Biochemist: The target is a biotin/lipoyl attachment domain-containing protein from an unclassified Desulfotomaculum, possibly just one domain of it: MGKPVNAPMAGKILEIFVKVGDRVKKNDAIVMMETMKMNVRMFAPEDGIVKTVNVSPMENVKVNTTLITLG

The starting antibody Fv is: VH: EVQLVESGGDLVKPGGSLKLSCAASGFTFSNYWMSWVRQTPDKRLEWVATINSDGSATYYPDTVKGRFTISRDNAKNTLYLQMSSLKSEDTAMYYCTRTYEHKKYGFIALGYWGQGTSVTVSS VL: NIMMTQSPSSLAVSAGEKVTMNCKSSQSLSNEYSPGQDVAWYQQKPGQSPKLLIYWDSKRVSGVPDRFTGSGSGTDFTLTISSVQTEDLAVYYCHQDLVLSNGTFGGGTKLEIK

Folding the sequences together gives this model.
């Protein structure tokens, strides 16, 4: 089970920048979300390998929905 | 070197239609968000449309929503702007633009600009 | 829509002088989910396309001289040129895109060199 990266608020997934198996560095873009108030940019919190991608483009998500997991 | 070359600008009558193209080279086109920005004769800049990397999301200001459609063909490295119901207020130089970054930050600013193609809407 | 009001509309200075131009937004541009505020500055020299200078309110694009400094927060943003060069003759535009569907430019500041 990888370390989760979760949505900070409700919104719609606009783009997913990573795939399962990708090697990422801290601060690489993972997901961009659309909300009513502002663009929400999600970044890798640490170096790792993407274990799962739990969302799809154009999907509506709630706060704390897991976006990806890192190993 | 990033290159963006717009074409398709013309003189059209009010109510007419026009399709602009932007040929992209020097980067992996399918990795980047793209936009159209126009500059009116009084030199004001106005953002017109944005499209994400795979074309699944598009964005427009109210001034053009419903009249303009941004699209892309990632196999041909080409960005498009289909304009319809044209008004005199649409007279401008139209610029193709690419975001500054893709992988680290998503959409950031209008990083690269073409030389523009001129659209005139006049009776 | 978020309005961006730029001032002054024009100014003329001698080479070597310090220049400050301002951009004011109609609402706060603070965003805790962004590395900087979504404010950018563009330079358009005569006969040329606009060129990005500054993004995220203060980050300089690679190759932009360090005499160009962006700053500000909330609703008030500035572009400062610490020692103006003759090649800095241009119109400067600010831009915000706090939300993608609501990106707007200021009206521009024309900088002339005496």

How does it sit?

Structural biologist: All structures and outcomes here are computed, not measured. H: and L: mark the heavy and light chains, numbered sequentially; unprefixed residues belong to the target.

H:Trp33 in CDR-H1 lies against Leu14 and Glu15, with CDR-H2 alongside. CDR-H3 and both CDR-L1 and CDR-L3 address the strand running from Met38 to Phe43, often through backbone hydrogen bonds.

Biochemist: What do L:p.Tyr33Arg and L:p.Asp38Arg do in CDR-L1?

Structural biologist: The tyrosine rests on Pro8, Met9 and Val40, and the aspartate forms a salt bridge with Arg41. This variant ranks far lower, with no reliable pose. Positive charges probably suit neither the nonpolar patch nor the neighborhood of Arg41.

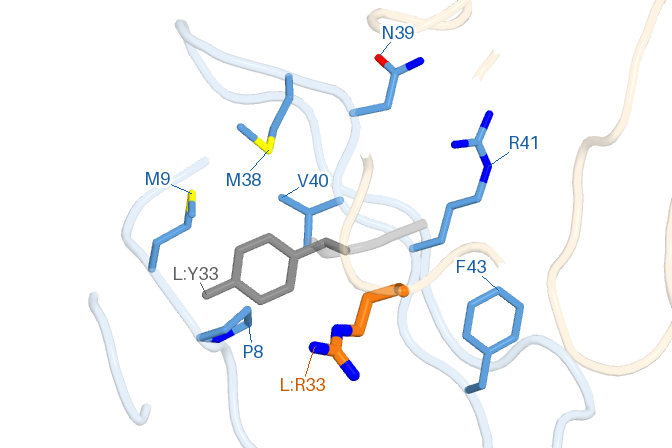
L:p.Tyr33Arg near Pro8, Met9 and Val40, with old side chains gray, new ones orange and target residues blue. The close-ups each come from a single predicted structure, whose polar contacts are dashed; the discussion ignores those that don't recur across predictions.

Biochemist: And H:p.Asn52Ile, L:p.Asn31Arg and L:p.Leu98Gly?

Structural biologist: The asparagines hydrogen-bond to the backbones of Leu14 and Asn39, respectively. L:Leu98 in CDR-L3 touches Met38 and pairs backbones with Asn39. The combination ranks much lower and cannot be placed confidently. Lost hydrogen bonds or a floppier loop could be responsible.

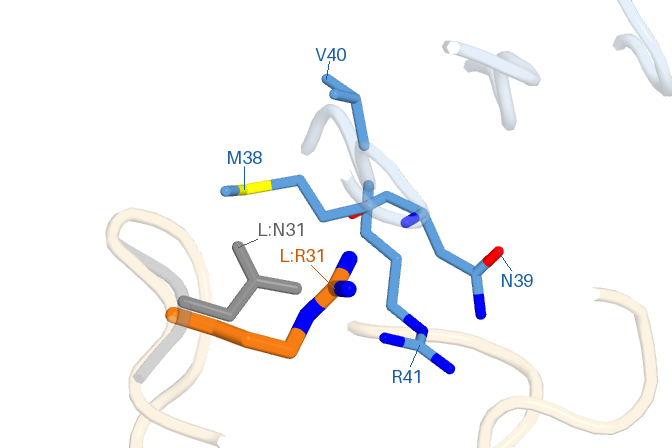
L:p.Asn31Arg beside Met38 and Asn39.

Biochemist: What about H:p.Ser53Arg in CDR-H2, with H:p.His102Asp and H:p.Lys104Arg in CDR-H3?

Structural biologist: The serine hydrogen-bonds to Glu15, the histidine grazes Phe17, and the lysine grazes Ala29. Together these rank higher and become the running best. H:Arg53 forms a salt bridge with Glu15, H:Arg104 bonds to the backbones of Asn27 and Ala29, and H:Asp102 makes no lasting contact. Charge pairing and added loop contacts plausibly outweigh some lost CDR-L1 hydrogen bonds.

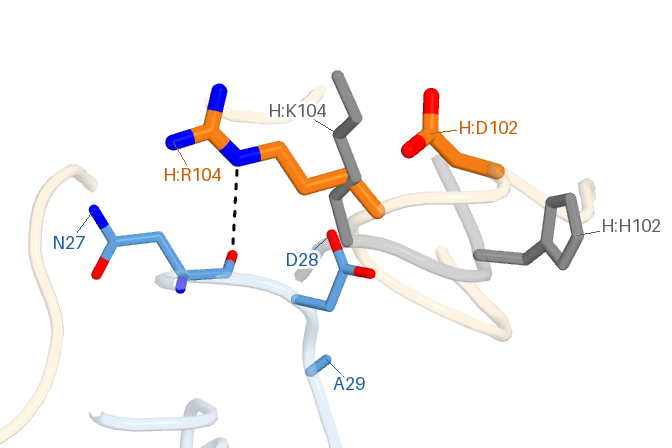
H:p.Lys104Arg and H:p.His102Asp with Asn27, Asp28 and Ala29.

Biochemist: Suppose we then make H:p.Arg53Thr and H:p.Arg104Gln.

Structural biologist: That replaces the arginines contacting Glu15 and the Asn27 loop. The variant ranks far below the running best, and its pose is uncertain. Removing positive charge near acidic residues may hurt, though neither mutation is isolated.

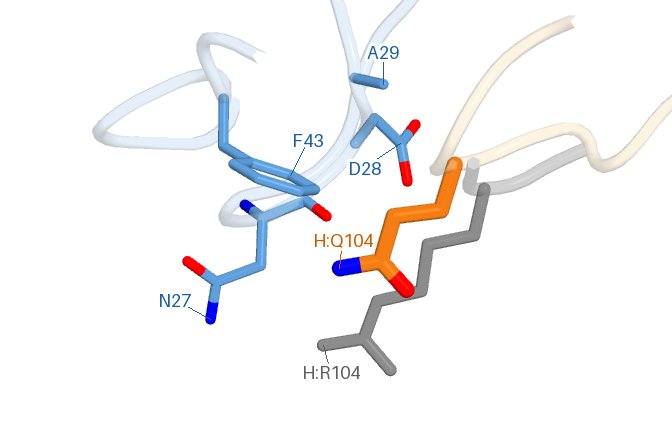
H:p.Arg104Gln by Asn27, Asp28 and Ala29.

Biochemist: How do H:p.Tyr105Trp, L:p.Pro35Ala and L:p.Leu100Asp fare?

Structural biologist: The tyrosine leans on Phe43 and bonds to Arg41 through its backbone. The proline now has no stable contact, while the leucine lies against Glu34 and Asn39. They rank much lower, without a dependable pose. One suspect is repulsion between the new aspartate and Glu34.

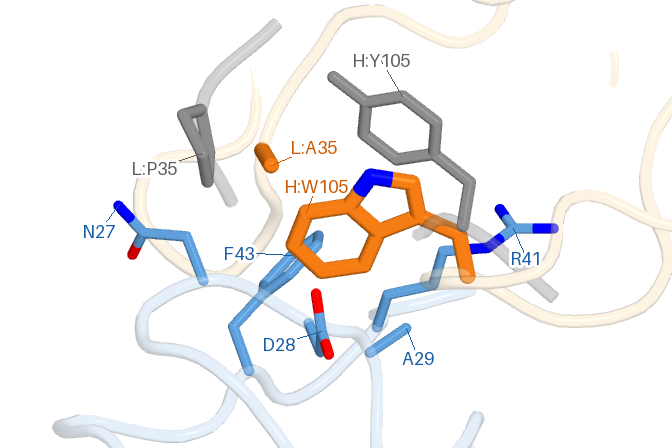
H:p.Tyr105Trp and L:p.Pro35Ala with Arg41 and Phe43.

Biochemist: And H:p.Asn52Ile, H:p.Arg53Trp and L:p.Val99Ile?

Structural biologist: Here the asparagine only brushes Met58, the arginine pairs with Glu15, and the valine skims Lys37 and Asn39. Far lower is where this set ranks, with no trustworthy placement. Tryptophan cannot supply the salt bridge, although H:Ile52 also appears in an earlier setback.

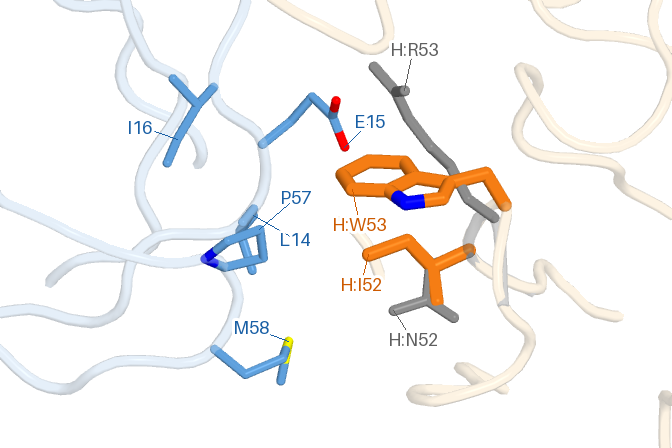
H:p.Arg53Trp and H:p.Asn52Ile near Leu14, Glu15 and Met58.

Biochemist: What happens with L:p.Ser34Thr, L:p.Pro35Asn and L:p.Asp38Tyr?

Structural biologist: Of these CDR-L1 residues, the serine just reaches Phe43, the proline has no regular partner, and the aspartate pairs with Arg41. The variant ranks higher, so all three carry forward. L:Tyr38 lies against Asn39 and hydrogen-bonds to its backbone and to Arg41; the other two make no persistent contact. H:Trp33 also gains Met32. These contacts may compensate for the lost salt bridge.

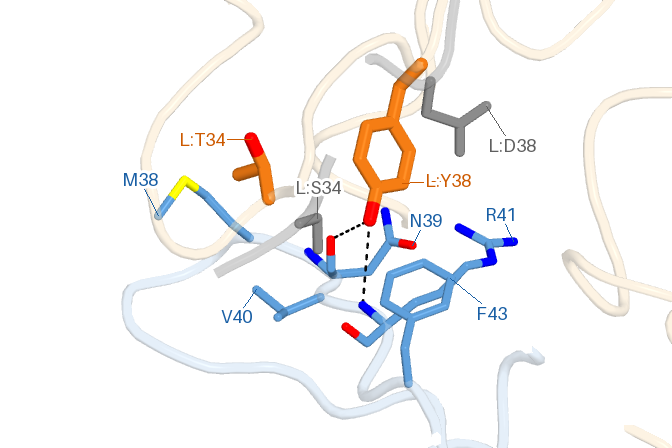
L:p.Asp38Tyr and L:p.Ser34Thr with Asn39, Arg41 and Phe43.

Biochemist: Take H:p.Glu101Tyr, H:p.Lys103Arg and L:p.Val99Phe.

Structural biologist: Neither CDR-H3 residue holds a contact, and the valine only skims Lys37 through Asn39. These rank higher, giving a new running best. H:Tyr101 meets Phe17 and L:Phe99 covers Lys37 and Met38, while H:Arg103 stays free. Elsewhere, H:Tyr59 gains a hydrogen bond to Glu34. The new rings likely bury more nonpolar surface.

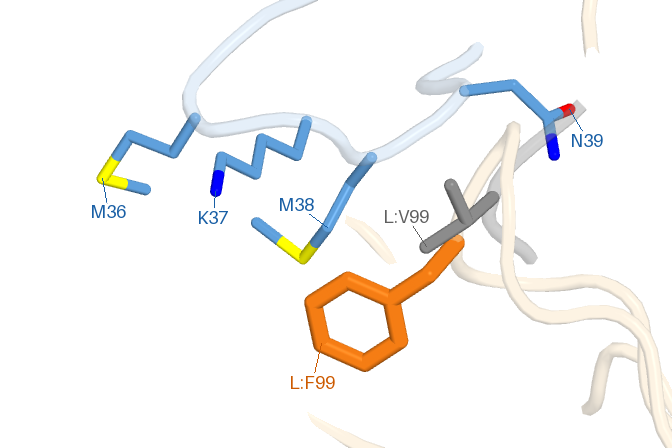
L:p.Val99Phe beside Lys37 and Met38.

Biochemist: What of H:p.Gly106Asp, L:p.Tyr38His and L:p.Leu98Pro?

Structural biologist: The glycine grazes Phe17, the tyrosine bonds to Asn39 and Arg41, and the leucine touches Met38 while pairing backbones with Asn39. The result ranks far lower, its pose unresolved. Proline lacks a backbone NH, so it could disrupt that pairing.

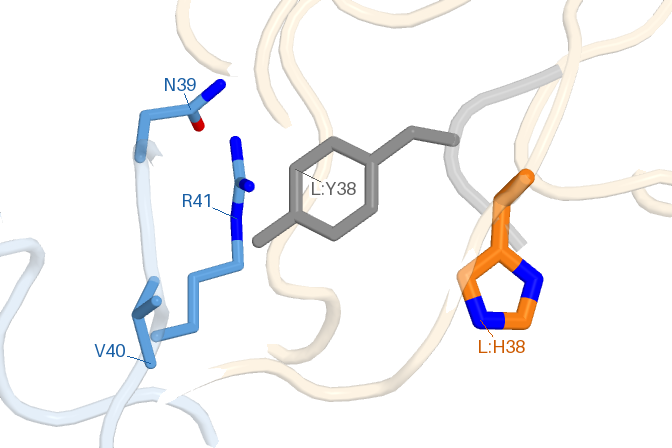
L:p.Tyr38His with Asn39, Val40 and Arg41.

Biochemist: And H:p.Trp33Phe, H:p.Tyr105His and L:p.Leu100Val?

Structural biologist: The tryptophan covers Leu14, Glu15 and Met32 and hydrogen-bonds to Glu15. The tyrosine contacts Arg41 and Phe43; the leucine nestles among Leu14, Glu34, Met38 and Asn39. Again the variant ranks much lower, and no convincing pose emerges. Smaller side chains may leave gaps, and phenylalanine lacks tryptophan's hydrogen-bond donor.

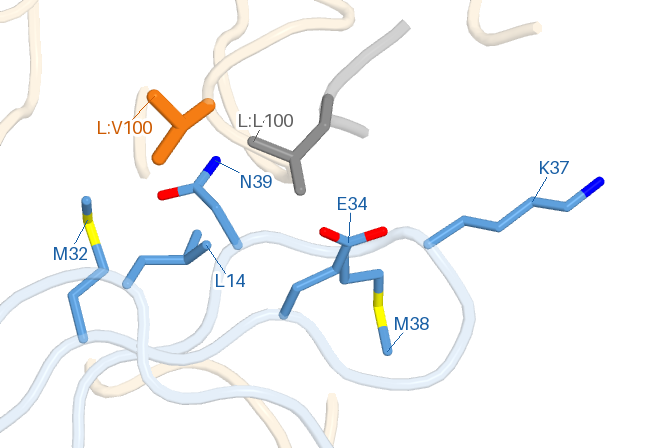
L:p.Leu100Val among Leu14, Glu34, Met38 and Asn39.

Biochemist: How about H:p.Arg104Tyr, H:p.Tyr105Ile and H:p.Gly106Arg, all in CDR-H3?

Structural biologist: The arginine now pairs with Asp28 and bonds to Ala29, the tyrosine contacts Arg41 and Phe43, and the glycine brushes Phe17. This ranks about level, so the running best stands. Backbone bonds to Ala29 and Arg41 survive, H:Arg106 reaches Phe17 and Ala29, and H:Arg103 takes over the Asp28 salt bridge. The loop seems tolerant when those roles stay filled.

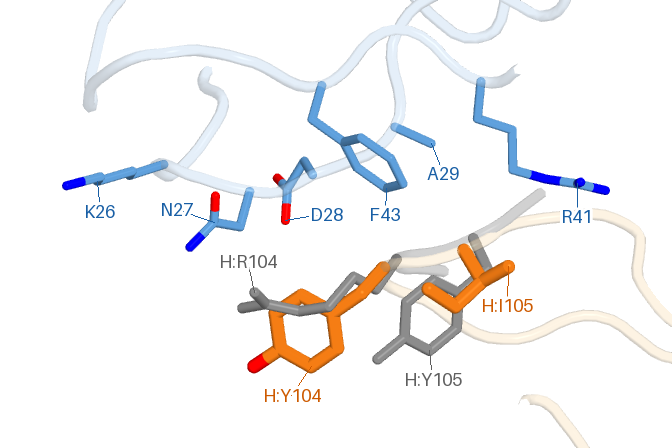
H:p.Arg104Tyr and H:p.Tyr105Ile with Asp28, Ala29, Arg41 and Phe43.

Biochemist: What do H:p.Phe107His and L:p.Phe99Gln do?

Structural biologist: The first ring lies on Glu15 and Phe17, the second on Lys37 and Met38. The pair ranks lower. H:His107 keeps Phe17 and its backbone bond to Arg41 but loses Glu15, while L:Gln99 scarcely reaches Lys37. Hydrogen bonds to Glu34 and from L:Tyr38 to Arg41 also disappear. These polar replacements probably cover the surface less well.

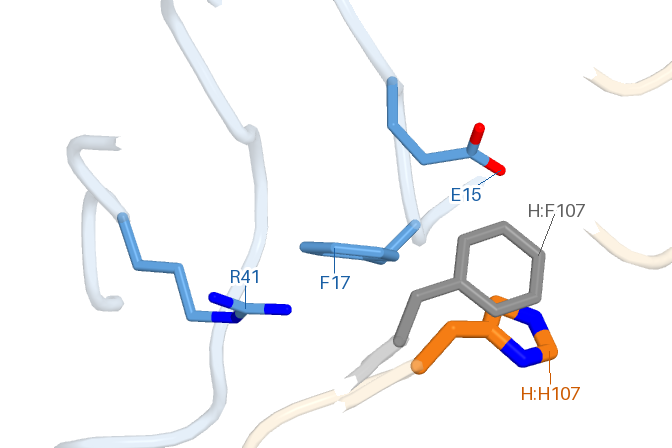
H:p.Phe107His beside Glu15, Phe17 and Arg41.

Biochemist: Consider L:p.Tyr33Thr, L:p.Asp97Ala and L:p.Leu98Phe.

Structural biologist: The tyrosine covers Pro8, Met9 and Val40. Both CDR-L3 residues bond to Asn39 through their backbones, and the leucine also touches Met38. This variant ranks far lower and has no credible pose. Threonine may be too small for the patch, or CDR-L3 may be distorted.

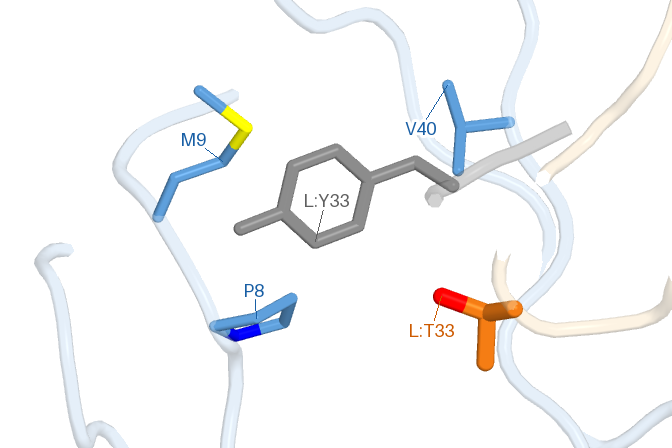
L:p.Tyr33Thr near Pro8, Met9 and Val40.

Biochemist: And H:p.Tyr59Phe, L:p.Asn31Val and L:p.Tyr33Val?

Structural biologist: H:Tyr59 hydrogen-bonds to Glu34, L:Asn31 grazes Met38, and L:Tyr33 sits on the Met9 patch. The trio ranks much lower, and the antibody shifts. H:Phe59 meets Leu14, both valines land on Phe43, and L:Tyr38 loses Asn39 and Arg41. The original tyrosines may help fix the orientation.

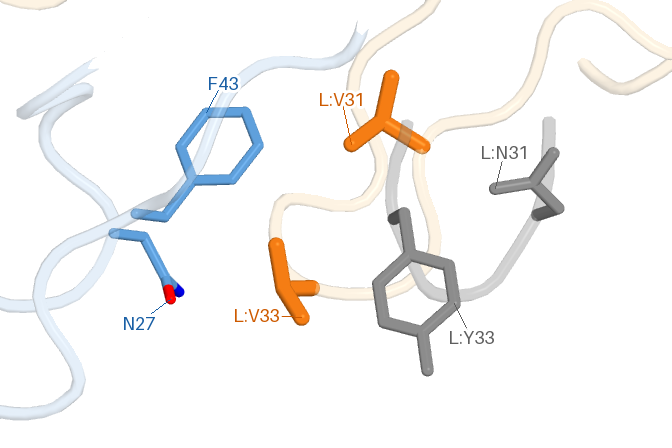
L:p.Tyr33Val and L:p.Asn31Val with Asn27 and Phe43.

Biochemist: What about L:p.Tyr38Glu and L:p.Asn102Asp?

Structural biologist: The tyrosine bonds to Asn39 and Arg41, whereas the CDR-L3 asparagine has no consistent contact. The variant ranks higher and becomes the running best. Yet L:Glu38 only brushes Asn39 and Arg41, and L:Asp102 holds no contact, so contacts don't explain the gain. Longer-range attraction to Arg41 is one possibility.

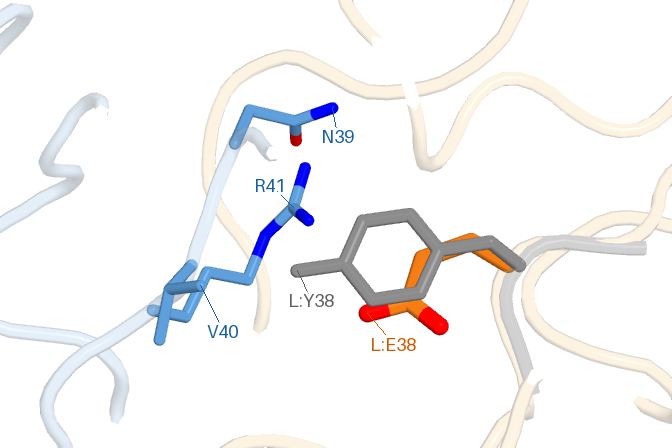
L:p.Tyr38Glu with Asn39, Val40 and Arg41.

Biochemist: And H:p.Ile108Asn, L:p.Tyr33Phe and L:p.Phe99Gly?

Structural biologist: The CDR-H3 isoleucine skims Arg41, the tyrosine now spans Met9, Met36, Met38 and Val40, and the phenylalanine rests on Met38. These rank far lower, with a shifted pose. H:Asn108 still skims Arg41, L:Phe33 contacts only Pro8 and Met9, and L:Gly99 bonds to Asn39. L:Glu38 gains a salt bridge with Arg41, but L:Leu98 leaves Met38. Uncovering that methionine is a plausible cost.

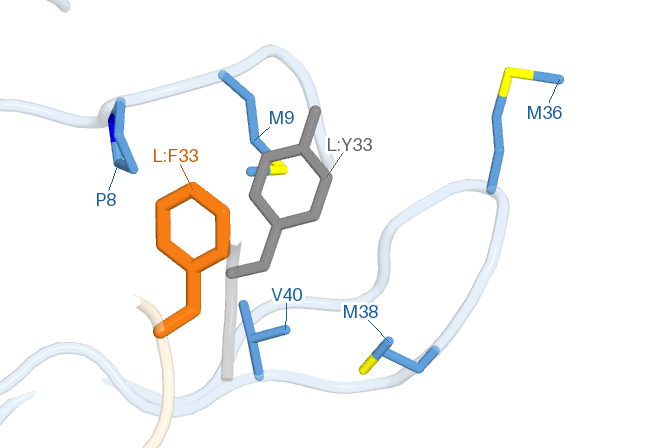
L:p.Tyr33Phe among Pro8, Met9, Met36, Met38 and Val40.

Biochemist: Which design is best overall?

Structural biologist: The running best after L:p.Tyr38Glu and L:p.Asn102Asp, which ranks far higher than the start and has a confidently predicted interface: VH: EVQLVESGGDLVKPGGSLKLSCAASGFTFSNYWMSWVRQTPDKRLEWVATINRDGSATYYPDTVKGRFTISRDNAKNTLYLQMSSLKSEDTAMYYCTRTYYDRRYGFIALGYWGQGTSVTVSS VL: NIMMTQSPSSLAVSAGEKVTMNCKSSQSLSNEYTNGQEVAWYQQKPGQSPKLLIYWDSKRVSGVPDRFTGSGSGTDFTLTISSVQTEDLAVYYCHQDLFLSDGTFGGGTKLEIK

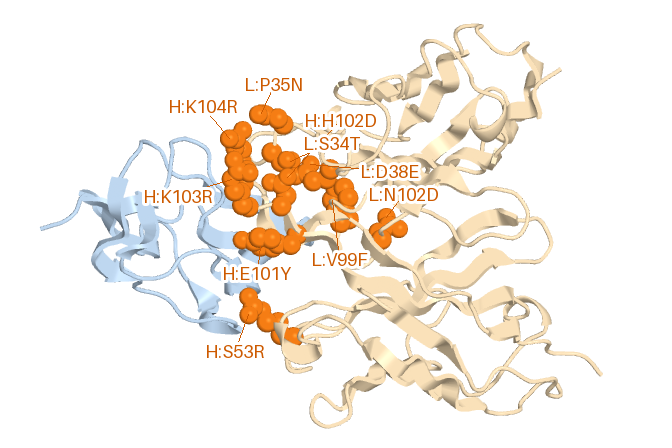
The whole final complex, target pale blue and binder pale orange, with side chains that differ from the start as orange spheres.

Biochemist: So what does this target want?

Structural biologist: With mutations always combined, individual preferences remain inferences. The predictions favor backbone hydrogen bonds along the target's strand: L:Asp97 and L:Leu98 to Asn39, and H:Tyr105 and H:Phe107 to Arg41.

Around these, they favor large aromatic or nonpolar side chains. L:Tyr33, L:Leu98, L:Phe99 and L:Leu100 surround Met38, H:Trp33 covers Leu14 and Met32, H:Phe107 meets Phe17, and L:Trp56 lies on Arg41 and Phe43. Acidic residues suit complementary partners: H:Arg53 for Glu15, H:Tyr59 for Glu34, and a CDR-H3 arginine for Asp28. Near Arg41, light-chain position 38 accepts aspartate, tyrosine or glutamate, with glutamate in the best design.

The predictions argue against replacing L:Tyr33, L:Leu98 or H:Arg53, shrinking the side chains around Met38 or making them polar, and placing like charges beside Arg41 or Glu34.